The target is the DUF5640 domain-containing protein from Neptunitalea chrysea.

Target sequence: MKKSIKYFCLIVMILIFRQGFSQQTTLQSFKAEIVGVWQSDEDAKYIIEFTDNGNRIDKYLGYSDTEYTYELTTGCDFEVVDGEDVKDIFLKTYENGSDSTCDIINNISTNNTLTTLSITGSNGKLYLFTKQ

Starting nanobody, numbered sequentially along the chain: QVQLQESGGGLVQAGGSLRLSCAASGSTSSINANGWYRQAPGKQRELLASINKSGNTNYADSVKDRFTISRDNAKNTVYLQINSLKPEDTAVYYCNSLVFTNGLAPEEYWGQGTQVTVSS

Folding the sequences together gives this model.
Amino acid sequence: MKKSIKYFCLIVMILIFRQGFSQQTTLQSFKAEIVGVWQSDEDAKYIIEFTDNGNRIDKYLGYSDTEYTYELTTGCDFEVVDGEDVKDIFLKTYENGSDSTCDIINNISTNNTLTTLSITGSNGKLYLFTKQ
Amino acid sequence: QVQLQESGGGLVQAGGSLRLSCAASGSTSSINANGWYRQAPGKQRELLASINKSGNTNYADSVKDRFTISRDNAKNTVYLQINSLKPEDTAVYYCNSLVFTNGLAPEEYWGQGTQVTVSS
């Protein structure tokens, strides 16, 4: 009985550690992959550029660019009511350095030659972008 | 939500001028940019001028020397000064607002338009 409890606790600790490591590996991968120019699949006039130094540049055809700063993070500064998803990776965007929003990065994936960014916005809507 | 109302259109002789106004109401603090468009019968709506939160402007080449976009933030109103009018400027003129929330699609809000008719 005492040996079985010890193995159960060890297995649980290994599973918890493995989950946290996988999230950090995914976070670092997304930080590299998000850098570039992304066209909205819903509206081709809308482009987001993410720079490797933390700038987000929103572009709309015929209008001047809008600049934000951004980070990818595992913790956003809002209460998670359902409290379940410790695996979430967020795009956190700052306007004027003070106000921020968080959007869930569902995935960044390459299929053949297409690289797609899938994000769930704070409104719960799914947005898809294709890397240019 | 943002509501927009254009005014200032009408009949004008060639060579004349008009100032169009676009009054915004509702969630006006969330407006990131404004644009003026026109649409002549049988043609596509075309962007003429835009102004962003920082006051940066862009103009279509066809109107660059004659049209000026400006904004009065205290009145939540965007203006288009249209000078040296030609009969080919005859169209319905529309304003819009772009709300670039920190979301992942800009939302466009449109007025109902104001008719400008230029007689020769």

All structures and binding effects described here are computed predictions, not experimental measurements.

The first mutant, N102L + L104K, ranks worse than the starting baseline. In CDR3, Leu104 lies against the target's Asp103, Ile119, Tyr127 and Phe129, and lysine keeps only Tyr127 of these. Leu102 finds new packing on the target's Tyr68, Thr93 and Thr101, but that probably cannot offset leaving a largely hydrophobic patch.

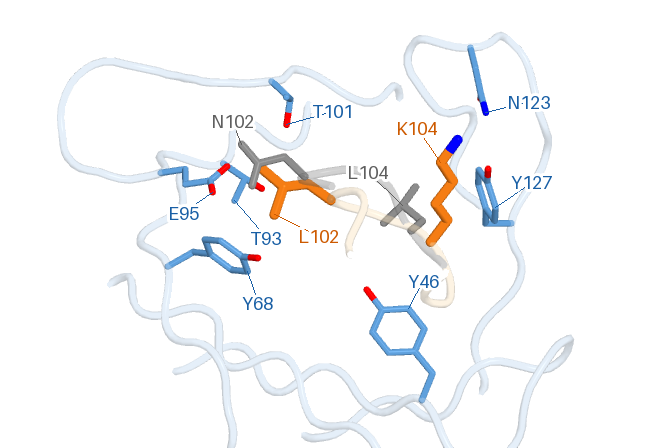
N102L + L104K near the target's Tyr68, Thr93 and Tyr127, with old side chains gray, new ones orange and target residues blue. Here and below, any dashes link polar atoms that lie close in one sampled model; the text counts only contacts that most of the models share.

S50Y + N56F, in CDR2, is expected to hurt. Ser50 hydrogen-bonds to the backbone of the target's Gly62. Both new rings reach the target's Tyr63, but the pose shifts and framework Tyr37 loses its hydrogen bond to that tyrosine, suggesting too much bulk here.

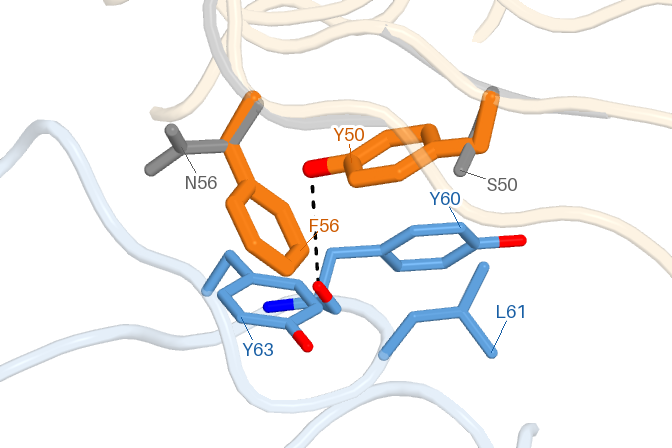
S50Y + N56F by the target's Tyr60, Leu61 and Tyr63, with the old binder laid onto the new pose.

With L98W + L104H, the modelled interaction gets much weaker. The mutations replace the leucine on the target's Tyr60 and Tyr63 and the one on its hydrophobic patch. The model cannot place this mutant reliably, so its contacts offer no explanation.

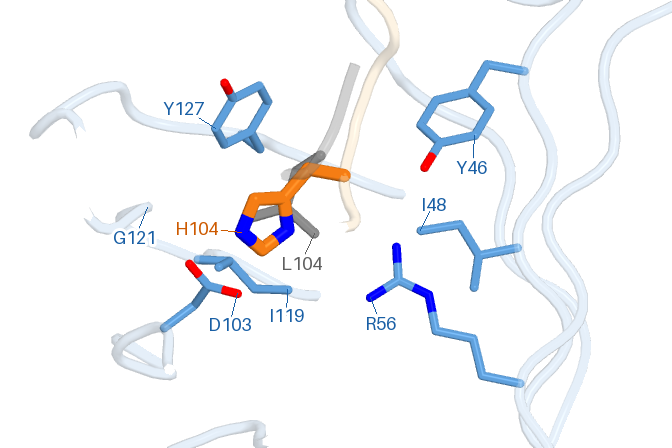
L104H near the target's Tyr46, Ile119 and Tyr127.

F100W + G103P ranks about level with the baseline. Phe100 rests on the target's Asp58, which tryptophan only grazes. Pro103 keeps glycine's backbone hydrogen bond to the target's Arg56 and adds one to Tyr46, so a small gain and loss may cancel.

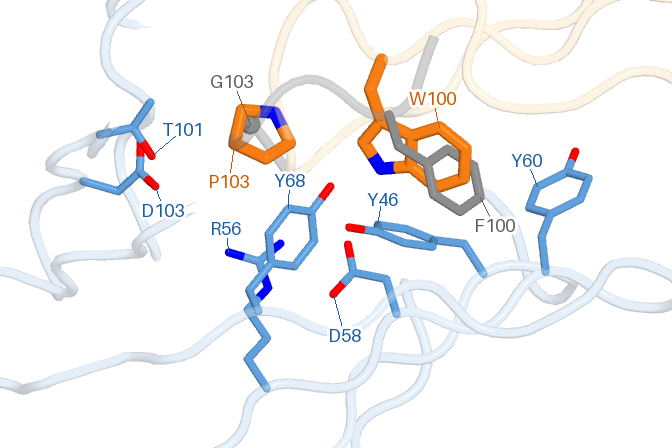
F100W + G103P beside the target's Tyr46, Arg56 and Asp58.

The predicted effect of T101V + P106K is negative. Position 101 makes little contact either way. Lys106 preserves proline's packing on the target's Tyr46 and Tyr60 and forms a salt bridge with Asp58, but the binder's Phe100 loses that same aspartate. The lysine may be displacing a useful neighbour.

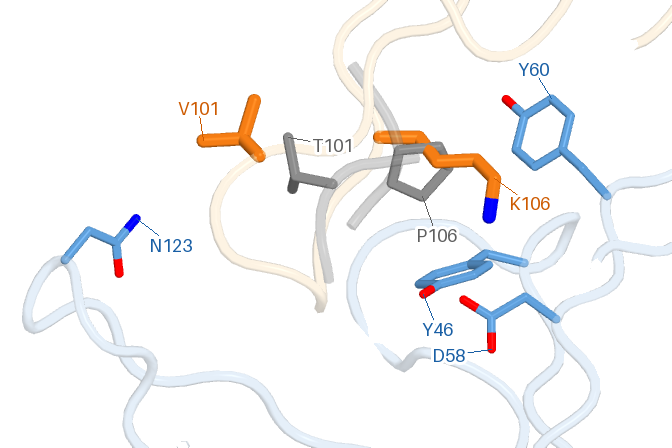
T101V + P106K near the target's Tyr46, Asp58, Tyr60 and Asn123.

A33T + G103L is expected to make little difference. Thr33 in CDR1 sits on the target's Tyr63, as alanine does. Leu103 gives up the backbone bond to the target's Arg56 for the patch around Ile119, which Leu104 already covers in the baseline, so there may be little to gain.

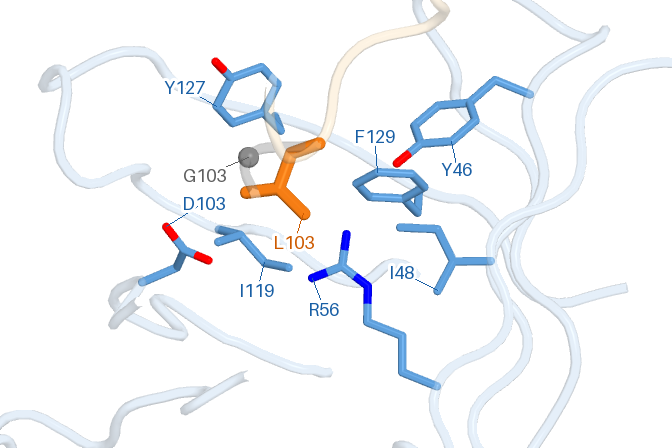
G103L against the target's Asp103, Ile119, Tyr127 and Phe129.

For G103R + P106A, the modelled interaction gets stronger. Arg103 retains the backbone bond to the target's Arg56, adds one to Tyr46, lies along Tyr68 and Thr101, and forms a salt bridge with Glu95. Ala106 still covers the target's Tyr46 and Tyr60, and the binder's Glu108 no longer sits close to the like-charged target Asp43. Arginine's reach and charge are the likeliest explanation, though the pair is not separated. Both mutations enter the baseline.

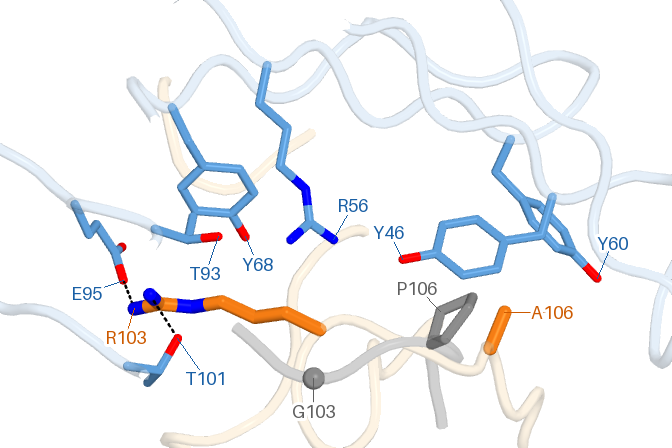
G103R + P106A among the target's Tyr46, Arg56, Tyr60, Tyr68 and Glu95.

T101E + E108L is expected to help. Glu101 has no lasting target contact. Leu108 gives up glutamate's salt bridge with the target's Lys45 and hydrogen bond to Tyr60, but stays against the Tyr60 ring. Meanwhile the binder's Tyr37 gains packing on the target's Tyr63, and Arg103 bonds to the backbone of the target's Asp99. A nonpolar neighbour may suit Tyr60 better than an acid does. Both mutations are kept.

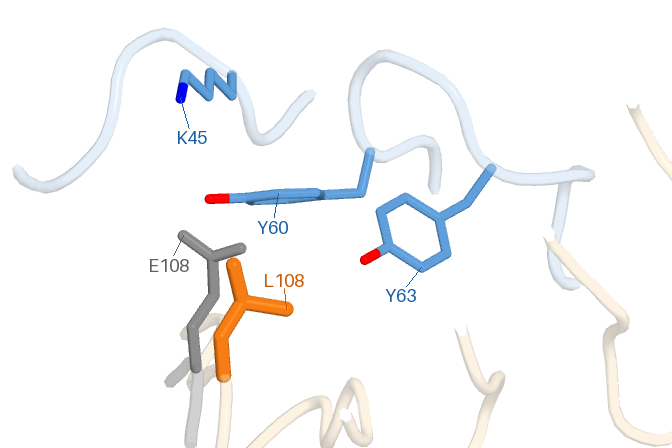
E108L near the target's Lys45, Tyr60 and Tyr63.

F100W + A105P ranks far worse. By now Phe100 nestles among the target's Tyr46, Asp58, Tyr60 and Thr66, whereas tryptophan packs only on Tyr46 and hydrogen-bonds to Asp58. Proline moves position 105 from the target's Tyr127 to Tyr46, and Arg103 loses its backbone bond to Tyr46. Since F100W appears earlier in a neutral pair, the proline or the altered loop context may be responsible.

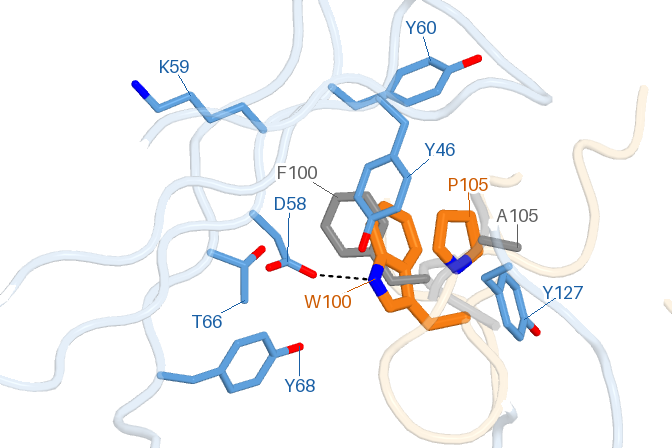
F100W + A105P near the target's Tyr46, Asp58, Tyr60 and Tyr127.

L98A + L104N has a strongly negative predicted effect. Ala98 leaves the target's Tyr60 and only brushes Tyr63. Asn104 hydrogen-bonds to the target's Arg56 and Asp103 but abandons Ile119 and Phe129. The polar bonds apparently cannot replace the burial both leucines provide.

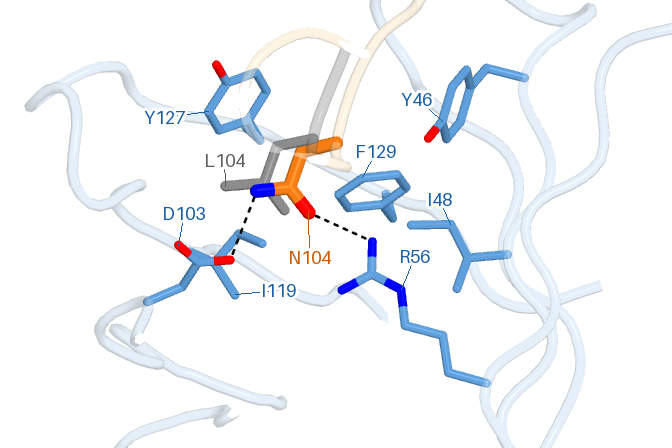
L104N near the target's Arg56, Asp103, Ile119 and Tyr127.

The modelled interaction weakens with L98Q + R103K. Gln98 touches the same target tyrosines as leucine, though with a polar tip. Lys103 holds on to the target's Glu95 but lacks the salt bridge to Asp99 and the bonds to the Thr93 and Asp99 backbone. Arginine's broad guanidinium group probably serves these partners better than a single amine can.

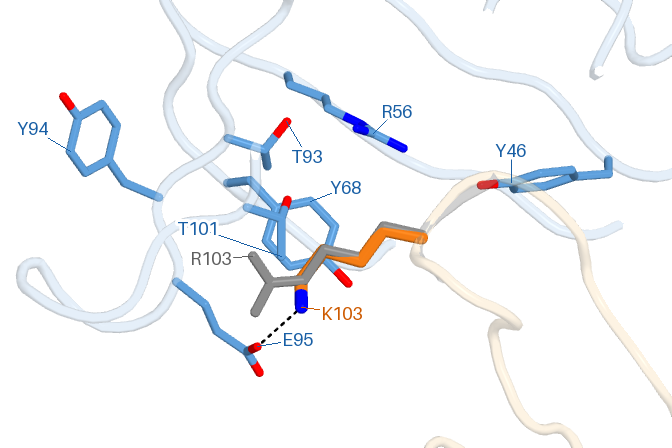
R103K beside the target's Tyr68, Thr93 and Glu95.

N34R + L104Y is expected to hurt. Position 34 in CDR1 only skims the target's Tyr63, before and after. Tyr104 keeps leucine's partners, reaches the target's Leu91 and hydrogen-bonds to its Asp103, yet the binder's Arg103 loses its bonds to the target's Thr93 and Asp99 backbone. The larger ring may nudge the loop out of place.

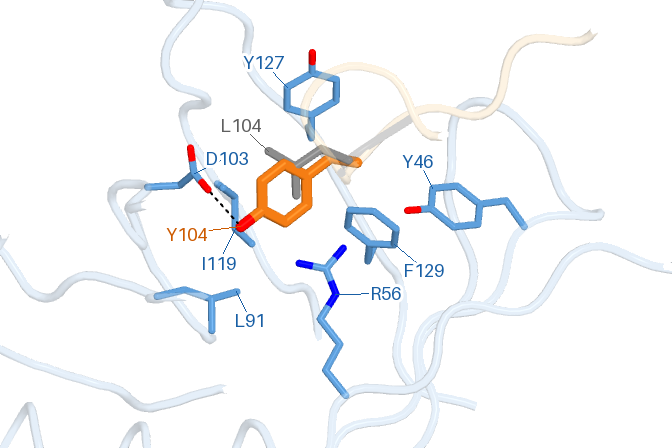
L104Y among the target's Leu91, Asp103, Ile119, Tyr127 and Phe129.

L104S + A106V ranks below the baseline. Of leucine's target partners, serine retains only Tyr127, which probably leaves the patch underfilled. Val106 makes alanine's contacts, although the binder's Phe100 slips off the target's Tyr60.

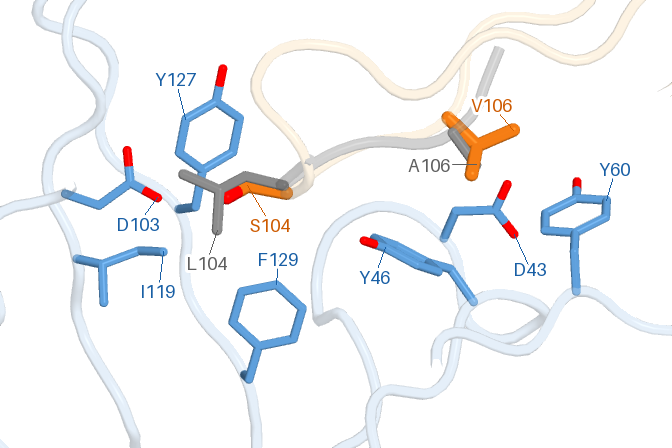
L104S + A106V near the target's Tyr46, Tyr60, Ile119 and Tyr127.

The predicted effect of G35A + N102R is positive. Gly35 in CDR1 hardly reaches the target's Tyr63, but alanine's methyl group packs against it, and the binder's Asn96 now does too. Ser50 trades its bond to the target's Gly62 for one to Ser64. Arg102 rests on the target's Asn123, just as asparagine does. A snugger seat for Tyr63 is a plausible cause, though neither mutation is tested alone. Both join the baseline.

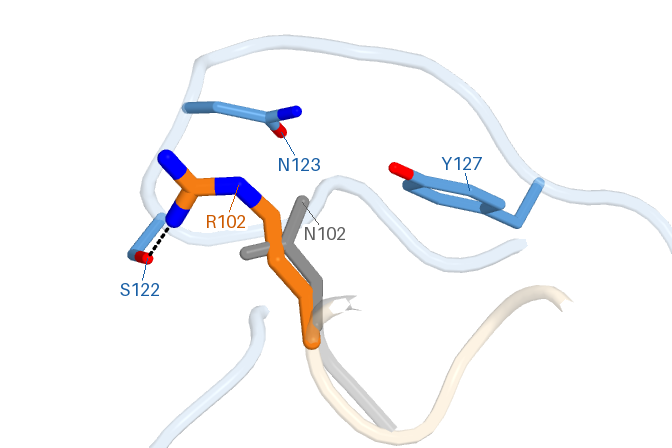
N102R near the target's Ser122, Asn123 and Tyr127.

N96Q + L108I is expected to hurt considerably. Gln96 still hydrogen-bonds to the target's Tyr63 but no longer packs on it, and the binder's Tyr37 loses both its bond and its packing there. Ile108 stays on the target's Tyr60. Even one extra methylene may upset the fit around Tyr63.

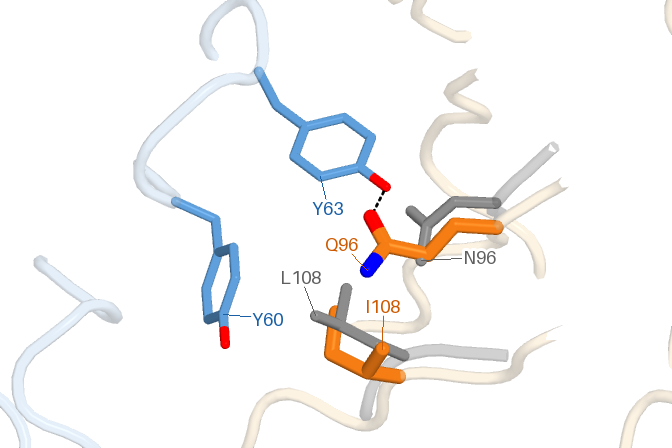
N96Q + L108I beside the target's Tyr60 and Tyr63.

S50V + N96M ranks much worse. Both new side chains touch the target's Tyr63, but valine cannot make serine's hydrogen bonds to the target's Ser64, and methionine drops asparagine's bond to Tyr63. This site seems to need polar partners as well as packing.

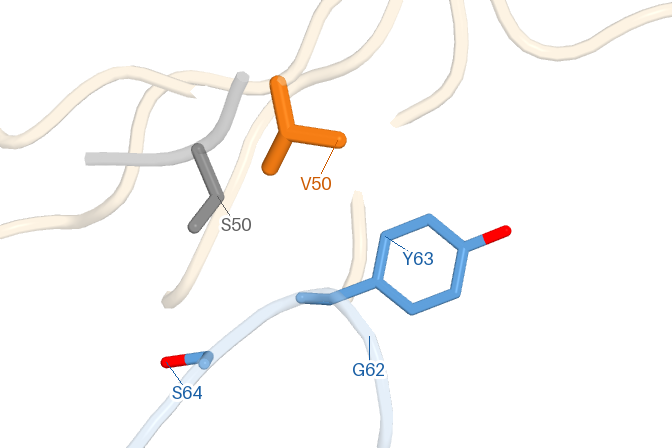
S50V near the target's Gly62, Tyr63 and Ser64.

The best design carries G35A + T101E + N102R + G103R + P106A + E108L. It ranks far better than the start, and its interface is predicted with confidence.

Final sequence: QVQLQESGGGLVQAGGSLRLSCAASGSTSSINANAWYRQAPGKQRELLASINKSGNTNYADSVKDRFTISRDNAKNTVYLQINSLKPEDTAVYYCNSLVFERRLAAELYWGQGTQVTVSS

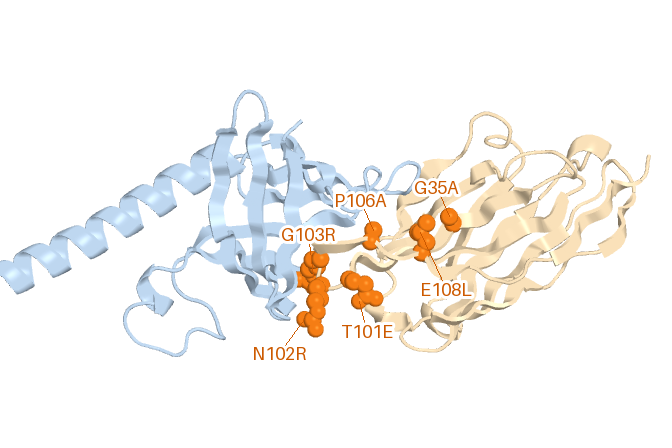
The final complex, with the target pale blue, the binder pale orange and side chains that differ from the start as orange spheres.

The predictions favor a close fit around the target's Tyr63 and Ser64: alanine at binder position 35, with Tyr37, Ser50 and Asn96 supplying hydrogen bonds. Against the target's Tyr60 and neighbouring Tyr46, they favor a nonpolar surface built from Leu98, Phe100, a small Ala106 and Leu108. Binder position 103 does best as arginine, reaching the target's acidic Glu95 and Asp99, and position 104 as leucine, on the target's Ile119, Tyr127 and Phe129.

Because every mutation comes in a pair, these preferences remain inferences. They argue against larger or purely nonpolar side chains at binder positions 50 and 96, against replacing Leu98 or Leu104, and against adding a salt bridge or hydrogen bond at the expense of contacts a neighbour already makes.